# A minibinder on the strand edge of a DsbA-like protein

The surface we are looking at is the exposed edge of a small sheet, flanked by loops and helices, with hydrophobic side chains lying among several arginines. It belongs to our target, a putative DsbA family dithiol-disulfide isomerase, and a 63-residue minibinder covers it.

Target sequence: MVALRVDVWSDILCPWCYIGKRNFETALGEFPDRDRVEIRWHSFELDPGMDREPQQTLLERHHRDLGGTIDDARARLAMVSDLAAQAGLAYDLPNAVPVNSFDAHRLTKLGDATVHGDAVRERVMRAYTGERAVLTDPETLVRLGADAGIDAEAVRNMLSGTDFADAVRDDERLAARFGVSGVPTFVFGERYGISGGRPPGDFRRALEQLGSSDPTGATPSSSRP

Starting binder: MTEEEVKEEARKVIEEEGFDLDVDDLVSYYPFPDPKDPDTVRVAVYFKNGDFFYITLPRRRRR

Structure prediction before any mutation:
Amino acid sequence: MVALRVDVWSDILCPWCYIGKRNFETALGEFPDRDRVEIRWHSFELDPGMDREPQQTLLERHHRDLGGTIDDARARLAMVSDLAAQAGLAYDLPNAVPVNSFDAHRLTKLGDATVHGDAVRERVMRAYTGERAVLTDPETLVRLGADAGIDAEAVRNMLSGTDFADAVRDDERLAARFGVSGVPTFVFGERYGISGGRPPGDFRRALEQLGSSDPTGATPSSSRP
Amino acid sequence: MTEEEVKEEARKVIEEEGFDLDVDDLVSYYPFPDPKDPDTVRVAVYFKNGDFFYITLPRRRRR
Repeated sequence: MVALRVDVWSDILCPWCYIGKRNFETALGEFPDRDRVEIRWHSFELDPGMDREPQQTLLERHHRDLGGTIDDARARLAMVSDLAAQAGLAYDLPNAVPVNSFDAHRLTKLGDATVHGDAVRERVMRAYTGERAVLTDPETLVRLGADAGIDAEAVRNMLSGTDFADAVRDDERLAARFGVSGVPTFVFGERYGISGGRPPGDFRRALEQLGSSDPTGATPSSSRP
Repeated sequence: MTEEEVKEEARKVIEEEGFDLDVDDLVSYYPFPDPKDPDTVRVAVYFKNGDFFYITLPRRRRR
């Protein structure tokens, strides 16, 4: 029996999304009723109009968009990478290649349909954040899908058509119905949300509060010491 | 709807659900249509720490 539903919006190009995913997974692994938690992963595109051709590294984009010196941009990315390292993730953000993420999201939908969804999400997020992958390149997506257990031919067939395009767009429309405007966002039981790549303790507290049954409706008070 | 109406309903939900949040830390809110009830809106209320939850308020008819 499902005790708690958690809806998660994320984008492959979002470094905080991979940190958030790992920290949520850490909290979930410690949660005694983890087998009764249903997780629904939803696509979200931070920039749906982003070019499919590589234009610049993430470092160059941060420098251009946020100003300051190139060393200022490098320092901002280093802070994110340090937080990723605390979660056990190996980032190489200055060399990441931001491109349109639509086809990578379609690959996650193919993964879900073939019981490889989490392996695909993990694989594409690692490829972007730490491996300089260009996620609009069809041969790259075929390789990442295969690493996650999906037949190369199935990925090529998906890429040649429009499979899962509507599923990605449906998730993005669903975000508006949940009041979600950024990623990562975790919505517990359709009633309580956490935004950002938060520490595991924040997710643990939410799982404990929202994932437990309260058959009496007794209200905790501020009287606890 | 007014900010006071939002805060009053948010305070009520905080107490009913036992959330460890202070209504004075509410930093923004976003109303959107409730597809299940045309006479209400759902409002996502956001707090300083990045937490949020939903409240329901009557829909004001404006045309």

Every structure and effect here is computational, and a model's assessment of the interface, rather than an experiment, settles each outcome. Each round makes one or more replacements in the running best and is compared with it.

In the starting model, the binder's third strand runs alongside the target's strand around Gly193. The binder's first helix and the loop after it lie near the target's Arg191 and Tyr192, while its first two strands face the target's Arg177 to Gly179. Throughout, residues numbered above 63 are the target's.

## The pairing strand and its flanks

Round 1 makes F52I in the third strand, and predicted binding is sharply reduced. The binder's Phe52 rests against the target's Thr185, Val187 and Gly193, and forms a backbone hydrogen bond with that glycine. Ile52 instead meets Ser195 and Gly196, with the binder in a different pose. Glycine leaves room on the face of a strand, and a flat ring probably fills it better than a short, branched side chain.

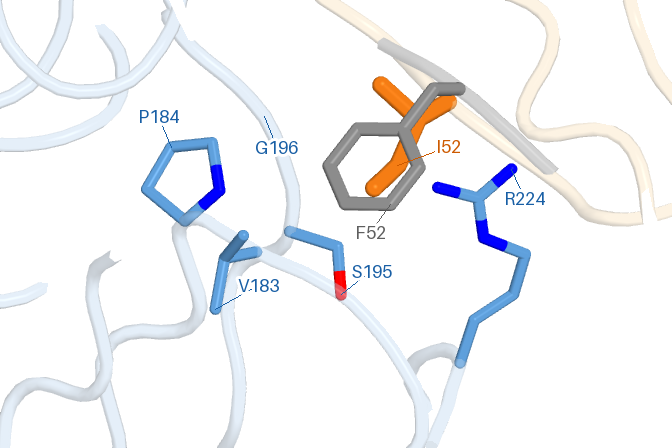
F52I near the target's Ser195 and Gly196, with the old binder laid onto the new pose, the old side chain gray, the new one orange and target residues blue. Only one of the repeated predictions is pictured each time, with dashes for its possible hydrogen bonds; only those that persist from model to model count as bonds in the text.

Round 2 moves next door with F53Y, which underperforms badly in silico. Phe53 lies against the target's Tyr192, but with tyrosine the model cannot place the binder reliably. The added hydroxyl may be unwelcome in a hydrophobic spot, though we have no dependable contacts to check that against.

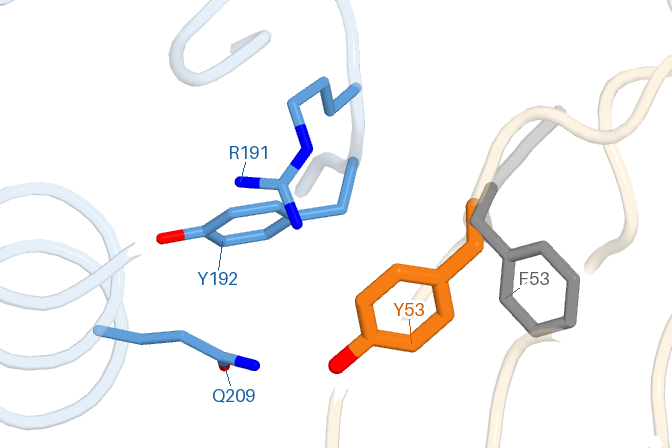
F53Y with the target's Arg191, Tyr192 and Gln209.

In round 3, E17G in the first helix sends computed binding down. Glu17 forms a salt bridge with the target's Arg191. Glycine gives that up, offering a backbone hydrogen bond to Gln209, and the binder's Gly50 loses its bond to Ser195. The missing charge pair is a likely cause, and glycine may also loosen the helix.

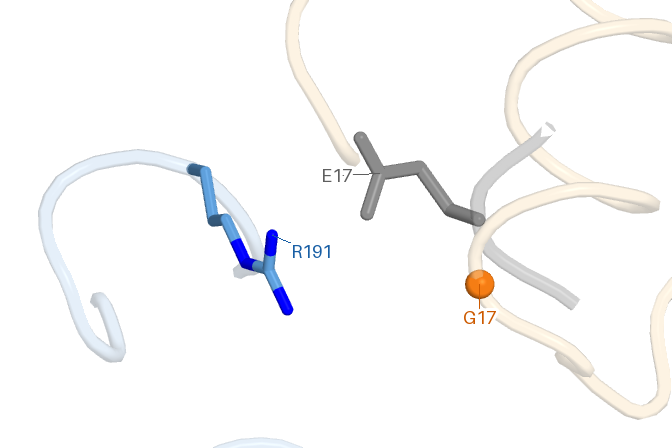
E17G with the target's Arg191.

Round 4 tries D51F in the third strand, and predicted binding is essentially unchanged. Asp51 touches and hydrogen-bonds to the target's Tyr192 and pairs with Arg198. Phenylalanine keeps only the packing. The binder shifts, gaining contacts with Gly179, Ile194 and Ser195 while losing hydrogen bonds and Leu21's contact with Tyr192. The gains and losses may roughly cancel.

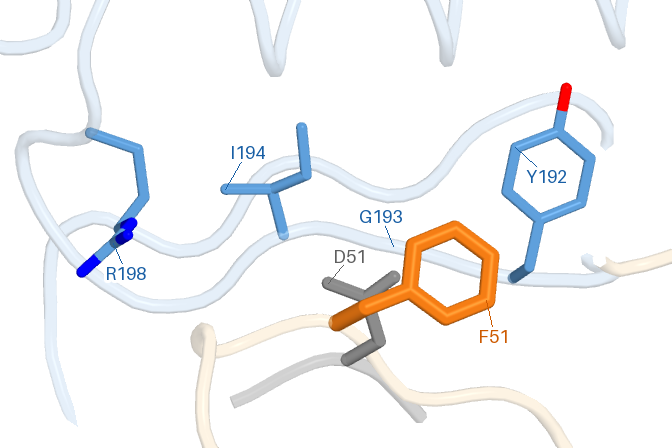
D51F with the target's Tyr192, Gly193, Ile194 and Arg198.

Round 5 combines F19L, L21I, D51R and F52I, and the predicted effect is negative. Loop positions 19 and 21 both let go of the target's Tyr192, Arg51 puts a positive charge against Arg198, and Ile52 again sits by Ser195 and Gly196 in a different pose. We cannot divide the blame, although F52I is already costly alone.

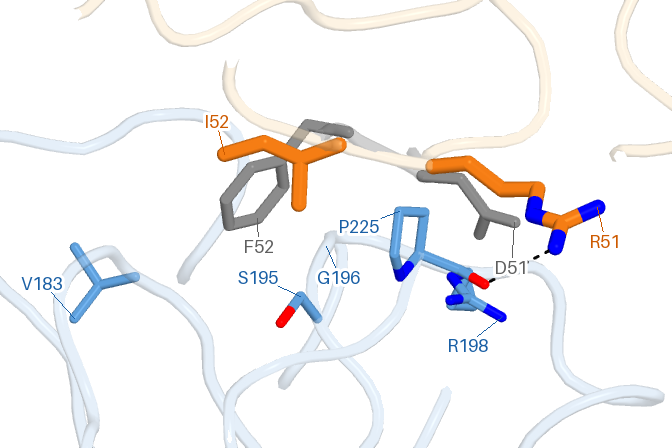
F52I and D51R near the target's Ser195, Gly196 and Arg198, with the old binder laid onto the new pose.

With N49W, in the loop leading into the third strand, round 6 is expected to give a weaker binder. Asparagine and tryptophan make the same backbone hydrogen bond to the target's Arg198, and the large ring finds no new partner. The contacts do not explain the drop, though asparagine often suits tight turns.

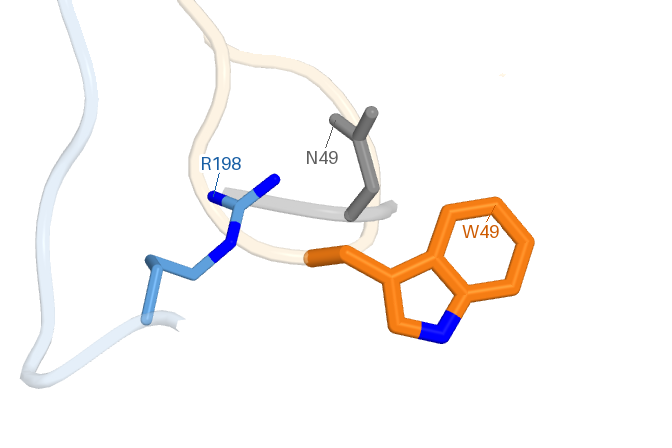
N49W with the target's Arg198.

## Facing Arg177 and Gly179

Round 7 brings P35E, in the loop after the first strand, and predicted binding is improved. Pro35 has no consistent contact with the target, whereas Glu35 lies along Arg177 and forms a salt bridge with it. A flexible acidic side chain is a natural partner for an exposed arginine, which plausibly explains the gain. P35E is carried forward.

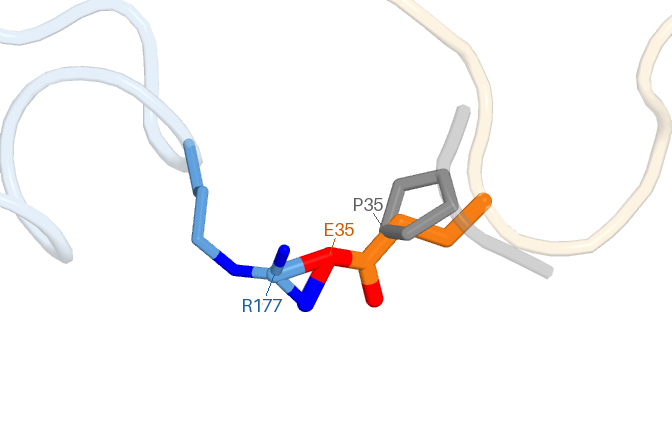
P35E with the target's Arg177.

Round 8 adds F32L in the first strand and outperforms the running best in silico. Phe32 covers the target's Arg177, Phe178 and Gly179, while Leu32 only grazes Ala176, Arg177 and Gly179. Even Glu35's packing and salt bridge with Arg177 disappear. The contacts do not account for this gain, although a smaller side chain might let the surfaces settle more comfortably. F32L joins the running best.

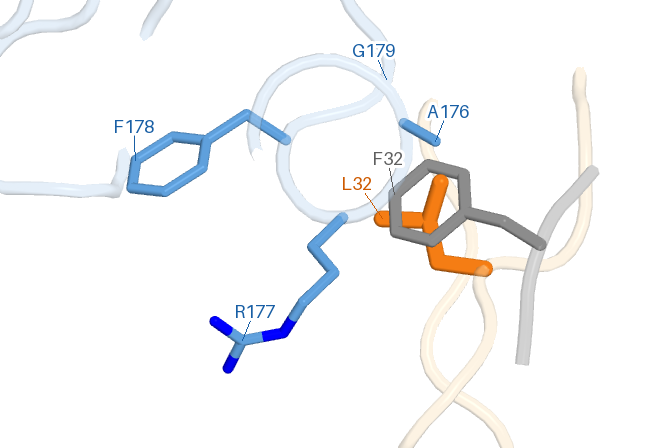
F32L with the target's Ala176, Arg177, Phe178 and Gly179.

## Between Tyr192 and Gly179

Round 9 tests F53I, and computed binding holds about level. Isoleucine sits against the target's Tyr192 just as phenylalanine does, and the binder's Phe19 picks up Leu210. Set beside F53Y, this suggests that position 53 suits a nonpolar side chain but has no need of a ring. The running best stays as it is.

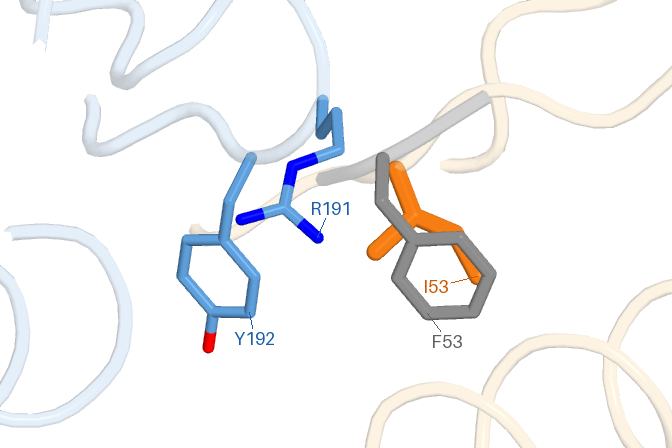
F53I with the target's Arg191 and Tyr192.

Round 10 makes Y30L, D34N, A44K and F53I together, and computed binding goes up. In the second strand, Ala44 has no regular partner, but Lys44 reaches the target's Gly179, lying against it and hydrogen-bonding to its backbone. Leu30 comes just within reach of that glycine, Asn34 gives up the salt bridge Asp34 had with Arg177, and Ile53 stays on Tyr192.

The binder also shifts. Its Glu17 now lies along Arg191, Phe19 reaches Leu210, and a backbone bond to Gln209 comes from Asp20 instead of Glu17. Tyr46 loses its bond to Gly179, and Tyr54 its contact with Glu190. Lysine's long reach is an appealing explanation, but only F53I has been tested alone, with no clear effect, so no single replacement gets the credit. All four are carried forward.

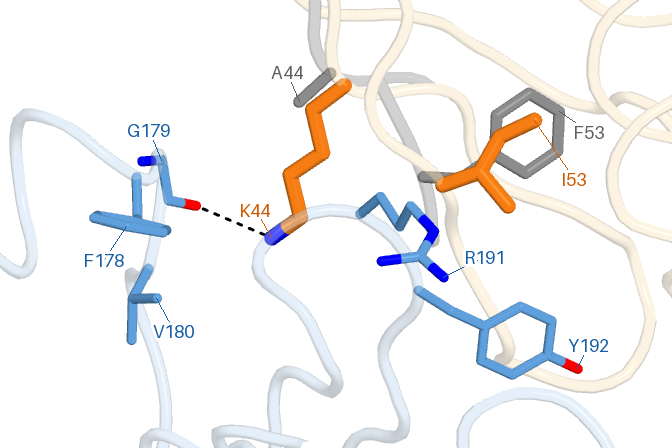
F53I and A44K with the target's Phe178, Gly179, Val180, Arg191 and Tyr192.

## Around the rim

E16S, in the first helix, leaves predicted binding about the same in round 11. Glu16 only brushes the target's Gly217, and serine has no lasting contact, so there seems to be little to lose. We keep the running best.

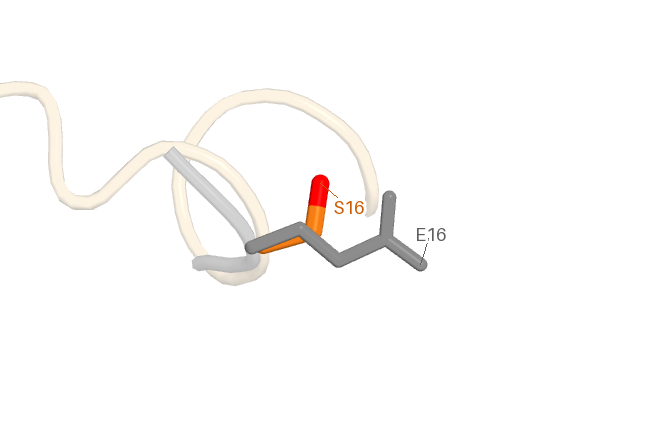
E16S, with no target residue close enough to be drawn.

Round 12 places G50E at the start of the third strand, with a neutral predicted effect. Gly50 makes glancing contact with the target's Gly193, Ser195 and Arg198, and glutamate adds only a light touch on Ile194. No salt bridge forms, so putting an acid near an arginine is apparently not enough. Gly50 stays.

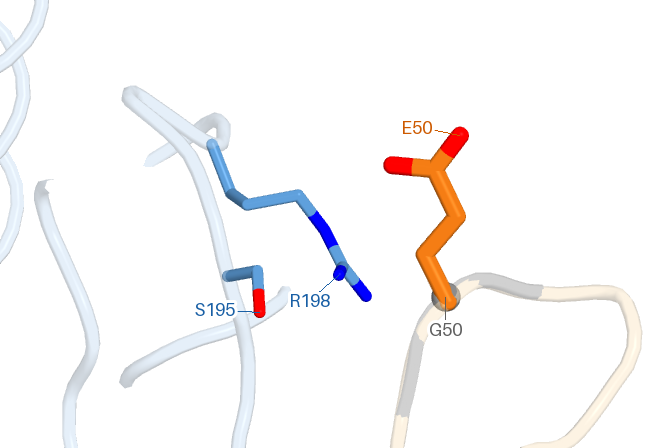
G50E with the target's Ser195 and Arg198.

In round 13, Y46L in the second strand makes no real difference in silico. Since the shift in round 10, Tyr46 has only skimmed the target's Gly179, and leucine loses even that. The position appears to contribute little in this pose, and the replacement is not kept.

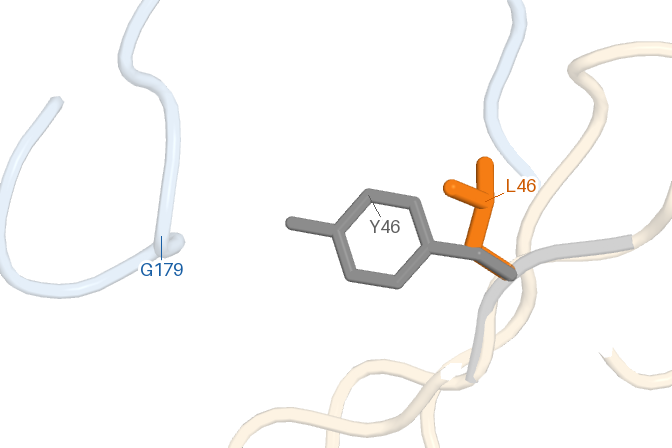
Y46L with the target's Gly179.

## Along Arg191, Tyr192 and Gly193

Round 14 combines E17M, L21K, E35D and R42N, and computed binding goes down steeply. Met17 still touches the target's Arg191 but loses the salt bridge and a backbone bond to Ala218. Lys21 leaves Tyr192. In the second strand, Asn42 loses Arg42's contact with Phe178 and its hydrogen bond to the Glu190 backbone.

Asp35 does pair with Arg177, and Phe52 gains Tyr192, but the binder's Phe19, Asp20 and Asp51 each lose an interaction. With so much disturbed, we cannot single out one cause.

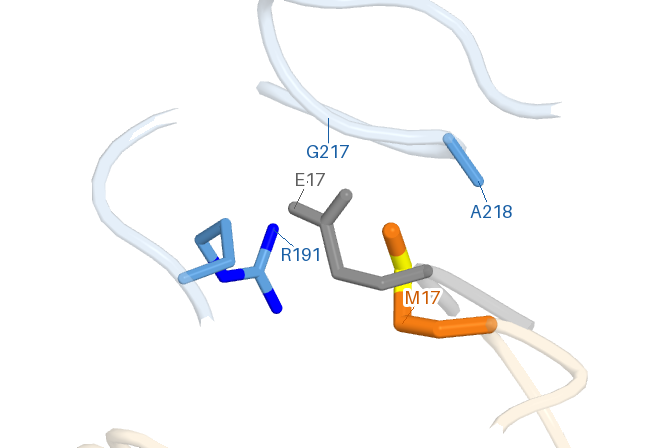
E17M with the target's Arg191, Gly217 and Ala218.

Round 15 makes F52E, and the predicted effect is strongly negative. In the running best, Phe52 covers the target's Thr185, Val187, Gly193 and Ile194. With glutamate, no trustworthy bound arrangement emerges. Burying a charge on this largely nonpolar patch would be costly, and since isoleucine also fares poorly, the ring's shape probably matters along with its hydrophobicity.

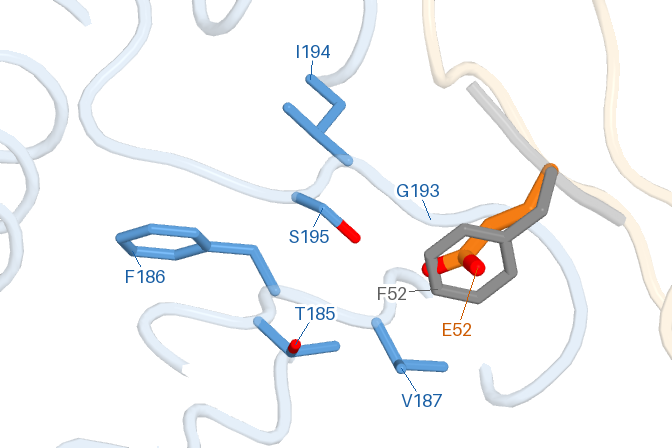
F52E near the target's Thr185, Val187, Gly193 and Ile194, with the variant laid onto the earlier design's pose.

Round 16, with E17D, L21W, F52I and I53F, is expected to give a much weaker binder. The original residues engage the target's Arg191, Tyr192 and the patch around Gly193, but the variant's placement is too uncertain to read new contacts. F52I is the obvious suspect from round 1, though the others may contribute.

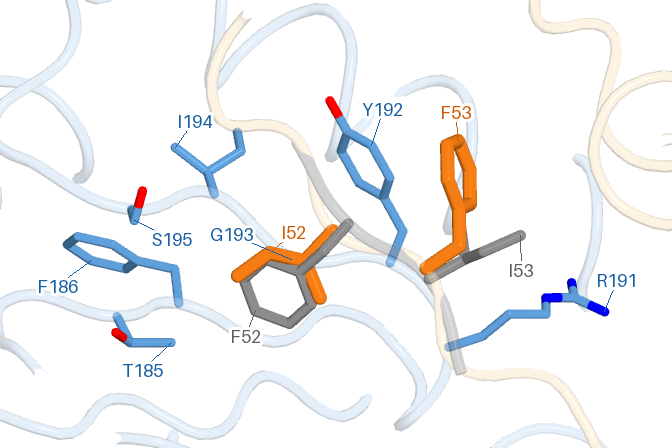
F52I and I53F with the target's strand residues, including Thr185, Tyr192, Gly193 and Ile194.

Round 17 introduces E17W, D20L, L21W and I53W, and underperforms by a wide margin in silico. Trp17 touches the target's Arg191 and Ser213 and makes a backbone bond to Gln209, but cannot supply the salt bridge. Leu20 exchanges Asp20's bond to Gln209 for contact with Arg205, while Trp21 and Trp53 both meet Tyr192.

The binder shifts, Phe19 leaves Leu210, and Arg42 trades Phe178 and Glu190 for the backbone of Arg177. The combined bulk may push the binder out of its seat, but no individual effect is isolated.

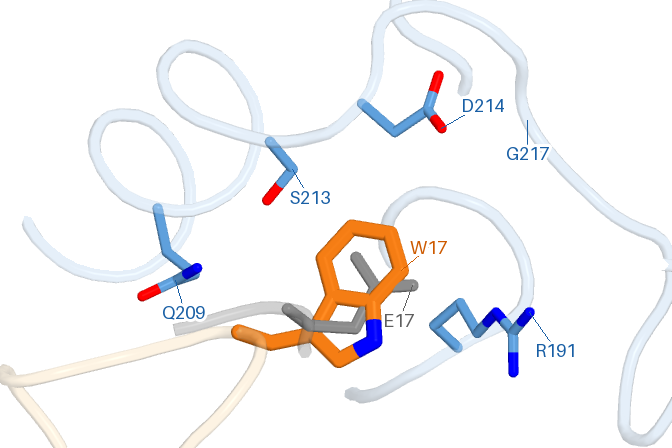
E17W with the target's Arg191, Gln209, Ser213, Asp214 and Gly217.

Round 18 makes Y54F in the third strand, and predicted binding is effectively unchanged. The ring still lies against the target's Phe178, Val187 and Arg191, and the backbone bond to Arg191 remains. The hydroxyl's bond to the Phe178 backbone goes, but the binder's Lys44 gains one there and may compensate. Tyr54 is retained.

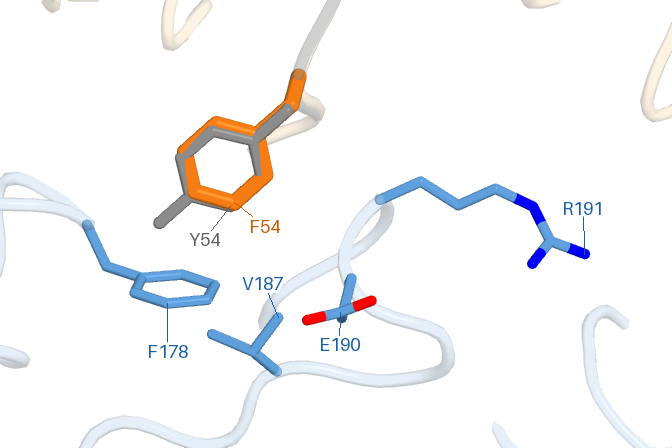
Y54F with the target's Phe178, Val187, Glu190 and Arg191.

## What this surface asks of a binder

The overall best is the round 10 design, carrying Y30L, F32L, D34N, P35E, A44K and F53I. Its interface is modelled with confidence, and it is expected to be a much stronger binder than the start.

Final binder: MTEEEVKEEARKVIEEEGFDLDVDDLVSYLPLPNEKDPDTVRVKVYFKNGDFIYITLPRRRRR

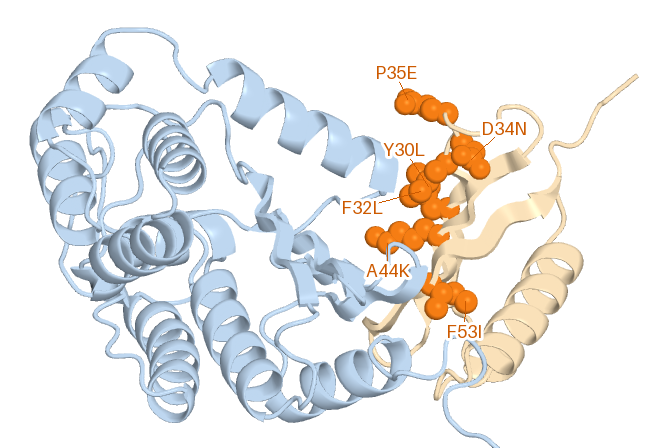
The whole final complex, with the target pale blue, the binder pale orange and side chains that differ from the start as orange spheres.

The predictions favor a binder strand paired with the target's Arg191 and Gly193, with phenylalanine at binder position 52 covering Thr185, Val187, Gly193 and Ile194. Position 53 suits phenylalanine or isoleucine against Tyr192, and position 54 takes either tyrosine or phenylalanine against Phe178. The binder's Phe19 and Leu21 complete the nonpolar cover of Tyr192, although neither is tested alone.

Around that center, the predictions favor glutamate at 17 facing Arg191, leucine over phenylalanine at 32, and glutamate over proline at 35, even though its salt bridge does not persist. The best design also reaches the target's backbone with the long side chains of Arg42 and Lys44, whose separate contributions are unknown. Asp51 pairs with Arg198 and Arg205 there, yet phenylalanine is tolerated in the earlier pose, and positions 16, 46 and 50 accept the replacements tried.

The models argue against isoleucine or glutamate at 52, tyrosine at 53, glycine at 17, tryptophan at 49, and the combination that crowds several tryptophans around Arg191 and Tyr192.